Nanobody design against a bacterial HicA-like toxin

A methionine in the tail of this bacterial HicA-like toxin is the site's most distinctive residue, a greasy side chain amid glycines and acidic residues. The rest of the site lies on two helices, where small hydrophobic patches are bordered by charges. The binder is a nanobody. Every structure and outcome here is a computational prediction, and none is a laboratory measurement.

Target sequence: MADRPRHPHKEIEAVVADAERKGWRWRKMGHWGRLFCPHAGRDGCQIGVNGTPKNPEDHARQVMRAIARCPHGMEDGS

Starting nanobody: QVQLVESGGGLVQAGGSLRLSCAASGFTLRNYSMYWYRQAPGKEREWVAAILDNGRLTEYADSVKGRFTISRDNAKNTVYLQMNSLKPEDTAVYYCYVYVSSQYWGQGTQVTVSA

A model of the two together, with the target as the first chain:
């Protein structure tokens, strides 16, 4: 993917940038974009990121929650 | 050598409070997001709380929102989980977690909440 545009809301931008540092990938989809987990493929997690959410800080928290719940970024039992 | 060490768990009565600590070494905590997870016997590990690397954004699982507070002290390289109004369903082993080029988990600290 080409360079990602910065999200207009700083809290959402911070969450997206943090996800990218952990190997999540962004794609232009819908009105702004979508995050794909590091285990991308048919079973990977996907999170929609709104460009103009009614409550940007609540949306940032929702994205954070979804990233944290993703099982693919957690240690598999060994 | 990244290492996370949890402490502060114990037995507490419902309605009580505990403060968990996660001491980090081998990396500078302020540059990374930190997470708390918990696992009750026979259940899958579930996310509890997160704090972003900038420290401004925190988020919680619905089951603990309003009762638990994640925070950090960058000078001590430590993350905390303040747990208030504890319920028996909060009984679990609590783990801290970080991603520093790979996944790192603490050993866990047991929290037991009696009715």
């Amino acid at each position: 993917m080409a360079d990602r545009p910065r999200h207009p809301h700083k809290e959402i931008e911070a969450v997206v940038a943090d996800a990218e540092r952990k190997g999540w990938r962004w794609r232009k989809m819908g009105h702004w974009g979508r995050l794909f987990c590091p285990h991308a493929g048919r079973d990977g997690c996907q999170i929609g990121v709104n460009g103009t959410p009614k409550n940007p800080e609540d949306h940032a928290r929702q994205v954070m929650r979804a990233i944290a719940r993703c099982p693919h970024g957690m240690e598999d039992g060994s | 050598q990244v290492q996370l060490v949890e402490s502060g768990g114990g037995l507490v009565q419902a309605g009580g409070s505990l403060r968990l600590s996660c001491a980090a070494s081998g990396f500078t905590l302020r540059n990374y997001s930190m997470y708390w997870y918990r696992q009750a016997p026979g259940k899958e590990r579930e996310w509890v709380a997160a704090i972003l690397d900038n420290g401004r954004l925190t988020e919680y699982a619905d089951s603990v929102k309003g009762r638990f507070t994640i925070s950090r002290d960058n000078a001590k390289n430590t993350v905390y989980l303040q747990m208030n109004s504890l319920k028996p369903e909060d009984t679990a082993v609590y783990y801290c977690y970080v991603y520093v080029s790979s996944q790192y988990w603490g050993q866990g600290t047991q929290v037991t909440v009696s009715a």

Numbering runs sequentially along each chain and follows no antibody scheme. At the start, the binder's CDR1 and CDR2 face the target helices around D18 and M64, while CDR3 and part of the framework meet the tail around that methionine, M74. Each variant is made from the best design so far and compared with it. All replacements are in the binder.

1. L52Y replaces a CDR2 leucine that lies against target A14, V15, D18 and M64. Predicted affinity decreases, and the variant has no reliable placement on the target. The space between the two helices is probably too tight for a tyrosine ring. L52 stays.

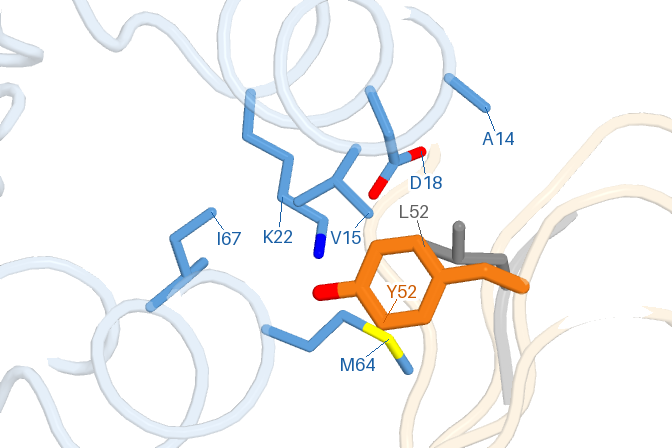
L52Y near target A14, V15, D18 and M64, with the old side chain gray, the new one orange and the target's residues blue. These views use one predicted model apiece and draw its polar contacts as dashes; the text follows the consensus of the predictions, so the two can differ.

2. T58D changes a CDR2 threonine that only grazes target R61 and M64. Predicted affinity is essentially unchanged. The aspartate forms a salt bridge with R61, and its backbone hydrogen-bonds to the same residue. An exposed ion pair may gain little over contact with water, and the replacement is not kept.

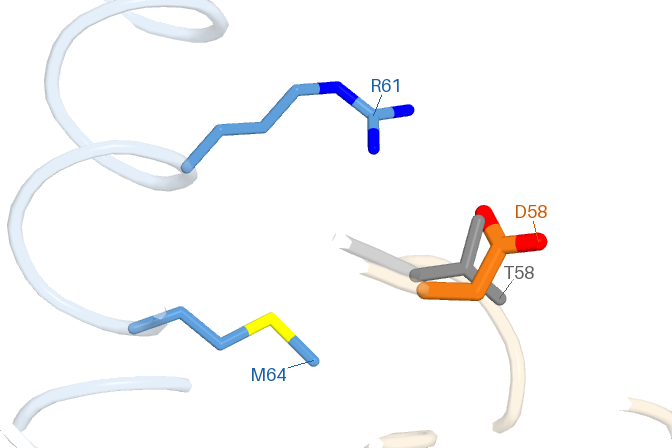
T58D beside target R61 and M64.

3. Q103L alters a CDR3 glutamine that rests on target G73, M74 and E75 and hydrogen-bonds to the backbone of the last two. The predicted effect is neutral. Leucine covers the same three residues without the hydrogen bonds, and binder W47 loses contact with target R69. The glutamine's bonds may be worth little, or hydrophobic contact may compensate. Q103 remains.

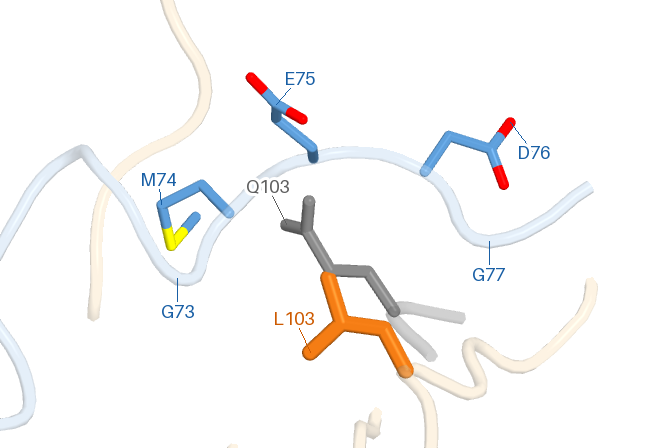
Q103L with target residues G73 through G77.

4. L57R puts a positive charge in CDR2, where leucine contacts target A60 and M64. The predicted effect is negative, and no dependable complex emerges. A charged side chain is presumably a poor match for this hydrophobic patch, especially with target R61 nearby. The leucine is retained.

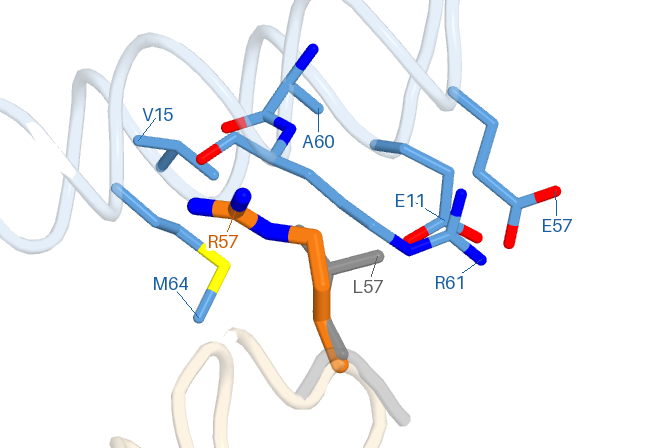
L57R overlaid on the earlier design's pose, near target A60, R61 and M64.

5. Q103N shortens by one carbon the glutamine bonded to the backbone of target M74 and E75. Predicted affinity increases greatly. The asparagine hydrogen-bonds to the backbone of G73 and E75, rests on M74 and E75, and pairs backbone to backbone with G77. Binder Y97 trades its bond to G73 for contact with M74, which binder R45 no longer touches. Binder W105 gains a bond to the M74 backbone and contact with D76. The shorter amide seems to let the tail settle more closely along the binder. This variant becomes the best design so far.

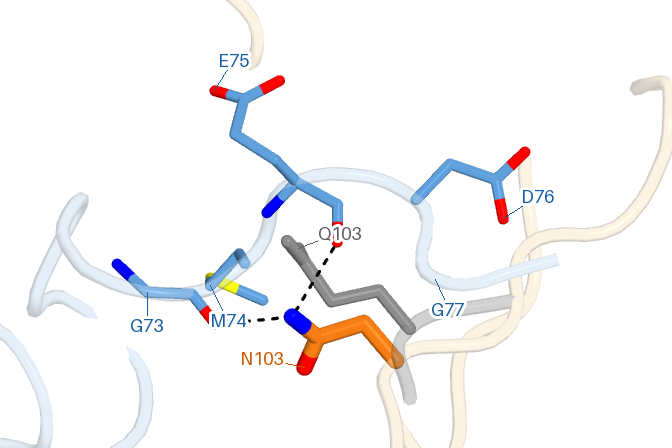
Q103N alongside target G73, M74, E75, D76 and G77.

6. L52V trims the leucine that now touches target A14, V15 and D18. Predicted affinity holds steady. Valine contacts M64 instead. Together with the tyrosine result, this suggests that the position accepts a smaller aliphatic side chain more readily than a bulky ring. L52 is kept.

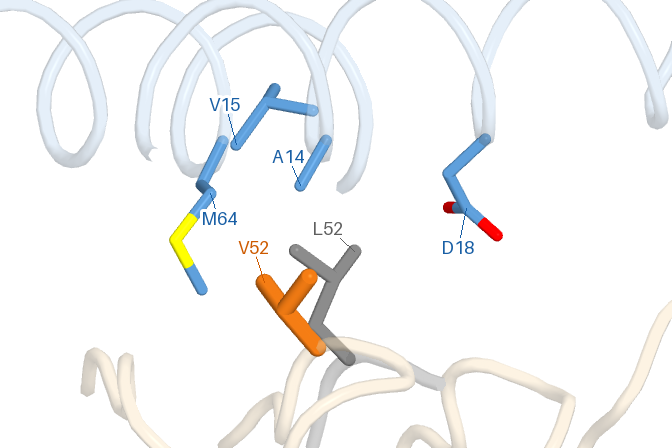
L52V among target A14, V15, D18 and M64.

7. R56E/Y99P reverses the charge of a CDR2 arginine, now salt-bridged to target E11, and replaces a CDR3 tyrosine lying on target R21 and K22. Predicted affinity decreases sharply, leaving the binding arrangement uncertain. Glutamate could repel E11, while proline removes the ring and could distort CDR3. The two effects cannot be separated, and both replacements are dropped.

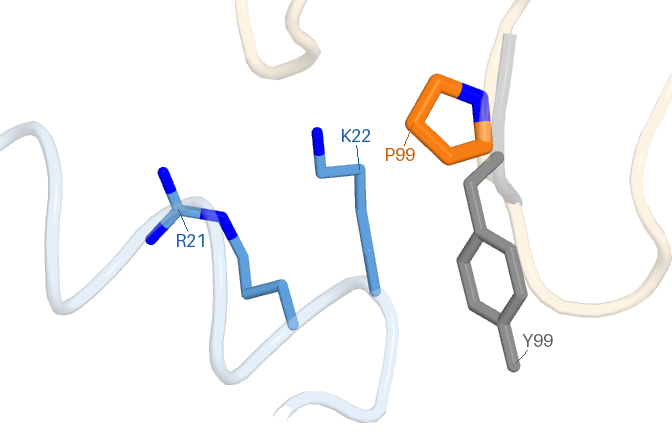
Y99P overlaid on the earlier design's pose, with target R21 and K22.

8. Y99L changes only the tyrosine that spans target R21 and K22. Here the predicted effect is negative. Leucine reaches just K22, which binder Y35 now also leans against. A broad aromatic ring probably covers these two long, positively charged side chains better than leucine can, so Y99 stays.

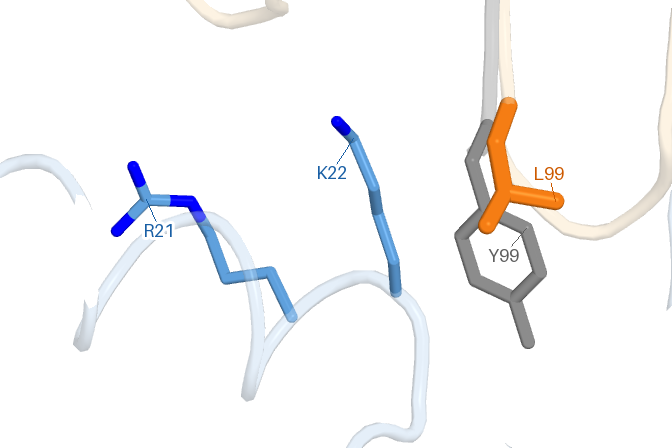
Y99L next to target R21 and K22.

9. R56Y replaces the arginine paired with target E11. There is no appreciable change in predicted affinity. The tyrosine finds no lasting partner on the target, so the salt bridge appears dispensable, perhaps because target K10 nearby offsets the attraction. The arginine remains.

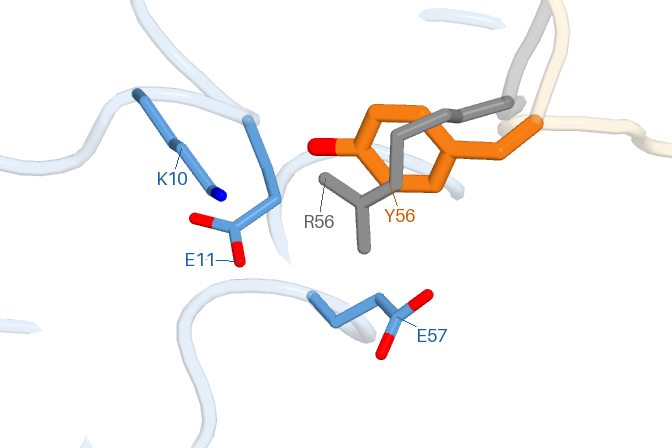
R56Y with target K10, E11 and E57.

10. L57G/N103H removes the leucine side chain now resting on target R61 and M64, and puts histidine in place of the asparagine bonded to target G73, E75 and G77. The predicted effect is strongly negative, and the complex cannot be modelled with confidence. Glycine may leave the helix patch uncovered, and histidine may fit the tail poorly. Either could be responsible, and neither is carried forward.

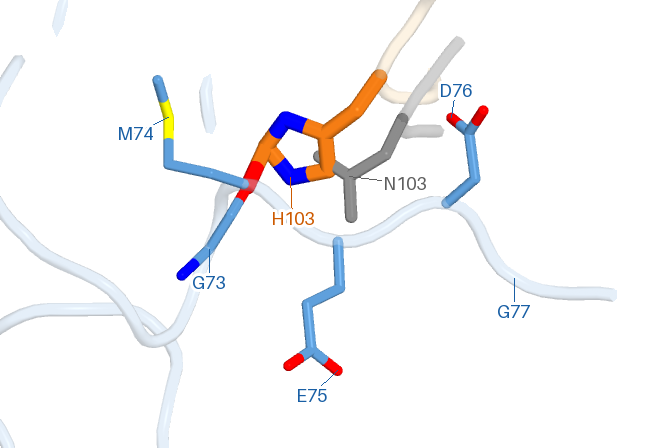
N103H by target residues G73 through G77.

11. N54F/S102Q changes two peripheral residues, a CDR2 asparagine that brushes target E11 and A14 and a CDR3 serine that brushes target G77. Predicted affinity stays about level. The phenylalanine makes no consistent contact, and the glutamine only skims S78. Added size seems to bring little when it does not engage the target, and the pair is set aside.

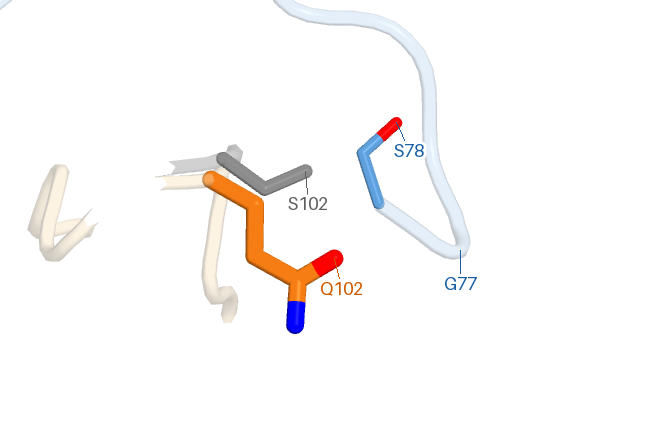
S102Q near target G77 and S78.

12. L57Y introduces a ring where leucine meets target R61 and M64. A large decrease in predicted affinity follows. The tyrosine contacts A14 instead, and the interface shifts. Binder Y35 leaves target A68, binder Y37 touches A68 but loses its bond to that backbone, and binder T58 loses its bond to R61. Binder W47 gains contact with R61 and M64. The ring apparently cannot fit without moving the binder, so L57 stays.

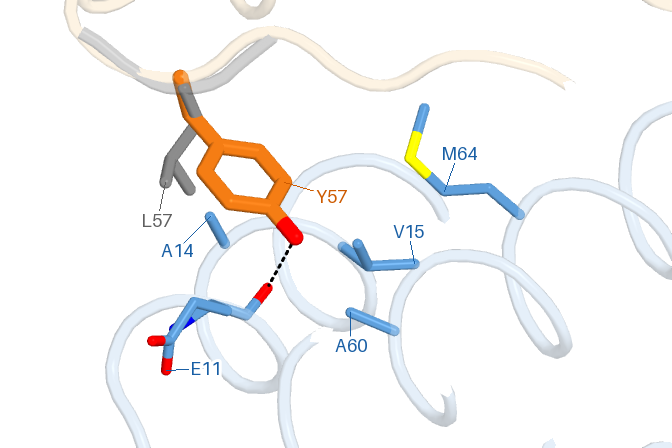
L57Y with the old binder overlaid on the new pose, near target E11, A14, V15, A60 and M64.

13. S33D/R56L replaces a CDR1 serine hydrogen-bonded to target D18, along with the arginine paired with target E11. Predicted affinity decreases steeply, and no trustworthy pose is found. Since R56Y gives up the salt bridge harmlessly, suspicion falls on placing an aspartate against D18, although S33D is not tested alone. Both replacements are discarded.

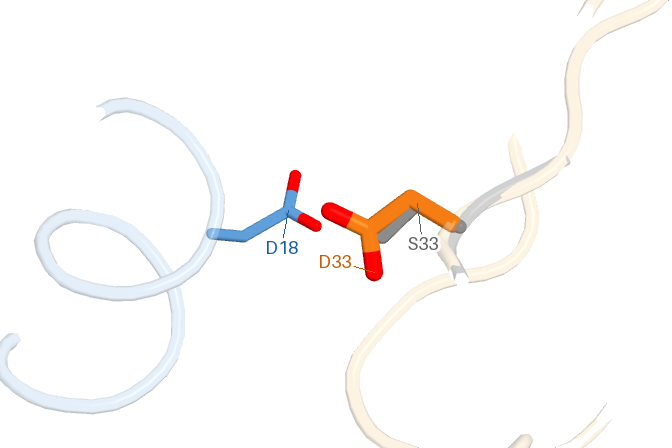
S33D overlaid on the earlier design's pose, beside target D18.

14. N103R lengthens and charges the residue that bonds to the backbone of target G73, E75 and G77. The predicted effect is negative. Arginine lies on G73, M74 and E75 and bonds to the backbone of H72 and G73, but the bonds to E75 and G77 disappear. Binder Y97 returns from M74 to its bond with G73, and binder W105 loses its M74 bond and D76 contact. The long side chain seems to undo the close fit that asparagine allows, and N103 is kept.

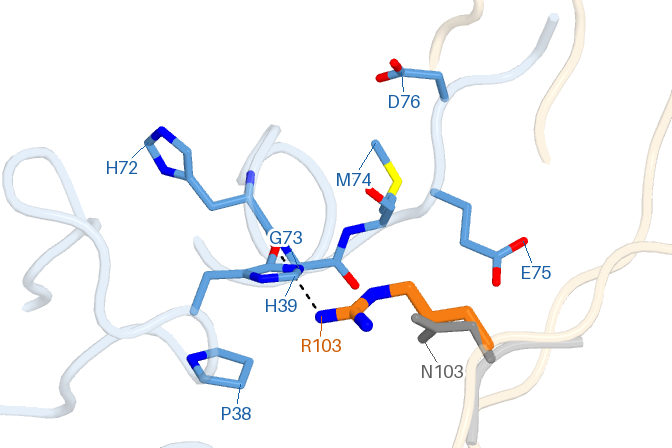
N103R with target P38, H39 and H72 through D76.

15. L57A shrinks the leucine on target R61 and M64 to a methyl group. Predicted affinity decreases substantially, and the binder has no well-defined position. Alanine is probably too small to cover the patch. With arginine and tyrosine also faring poorly, the position appears to need both the size and the hydrophobicity of leucine, which stays.

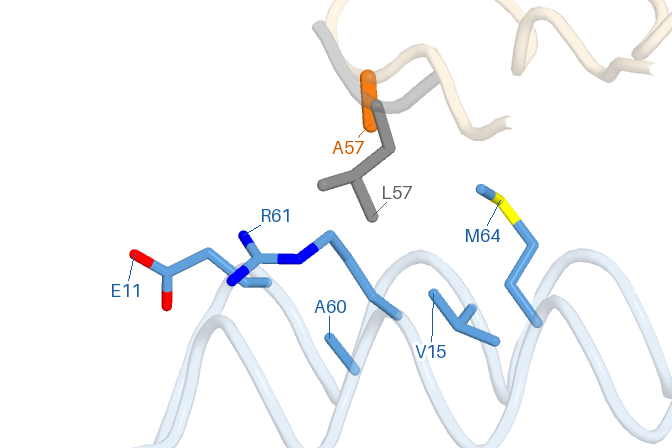
L57A overlaid on the earlier design's pose, near target A60, R61 and M64.

16. D53Y replaces a CDR2 aspartate that forms a salt bridge with target R21 but also sits close to the like charge of target D18. The predicted effect is strongly positive. Tyrosine lies against A14 and D18. Relief of the repulsion and new coverage of the helix probably outweigh the lost salt bridge. This variant is now the best design so far.

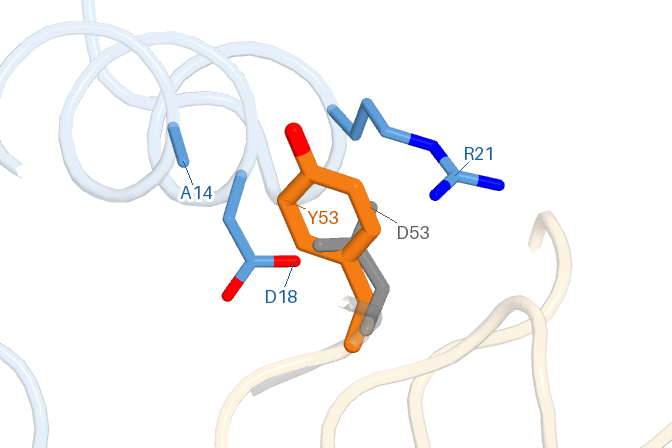
D53Y with target A14, D18 and R21.

17. S33T/S102R adds a methyl group to the serine bonded to target D18 and puts arginine in place of the serine that now grazes target S78. Predicted affinity increases. Threonine preserves the D18 bond, arginine rests on G77 and S78, and binder N103 gains hydrogen bonds to both the backbone and side chain of S78. A better-held tail is a plausible reason, but neither replacement can be credited alone. Both are kept.

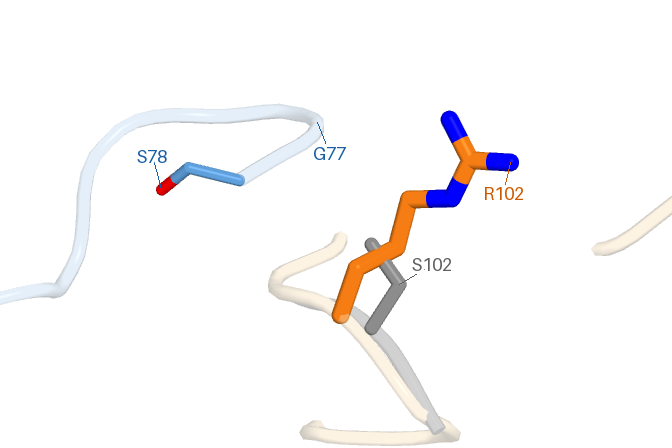
S102R beside target G77 and S78.

The best design overall carries S33T/D53Y/S102R/Q103N. Its predicted affinity is far higher than that of the starting nanobody, and its interface is modelled with confidence.

Final nanobody: QVQLVESGGGLVQAGGSLRLSCAASGFTLRNYTMYWYRQAPGKEREWVAAILYNGRLTEYADSVKGRFTISRDNAKNTVYLQMNSLKPEDTAVYYCYVYVSRNYWGQGTQVTVSA

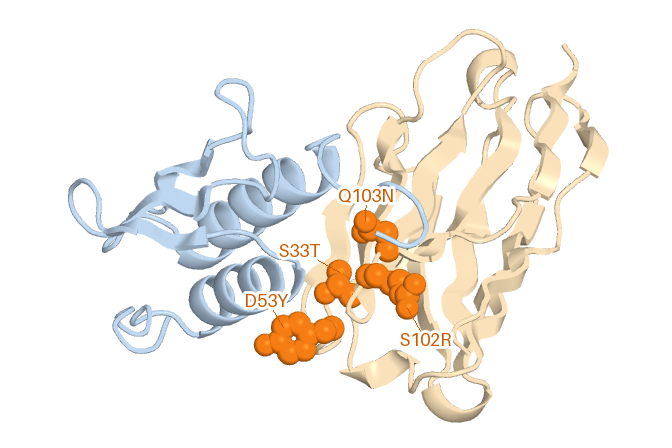
The whole final complex, with the target pale blue, the binder pale orange and the side chains that differ from the start as orange spheres.

The predictions favor a binder that holds both the tail and the helices. At the tail, they favor asparagine at binder position 103, whose short amide bonds to the target backbone, over glutamine, leucine or arginine. Binder Y37, Y97 and W105 surround target M74, though none is varied here. On the helices, they favor leucine at binder position 57 against target M64, leucine or valine at 52, tyrosine at 53 over target A14 and D18, and tyrosine at 99 across target R21 and K22. A small hydroxyl side chain at 33 supplies a hydrogen bond to target D18, and threonine there is favored in combination with arginine at 102.

The predictions argue against acidic side chains near target D18, tyrosine at binder position 52, and a tiny, bulky or positively charged residue at 57. The salt bridges tested at 53, 56 and 58 appear to matter less than a close fit to the helices and the backbone of the tail.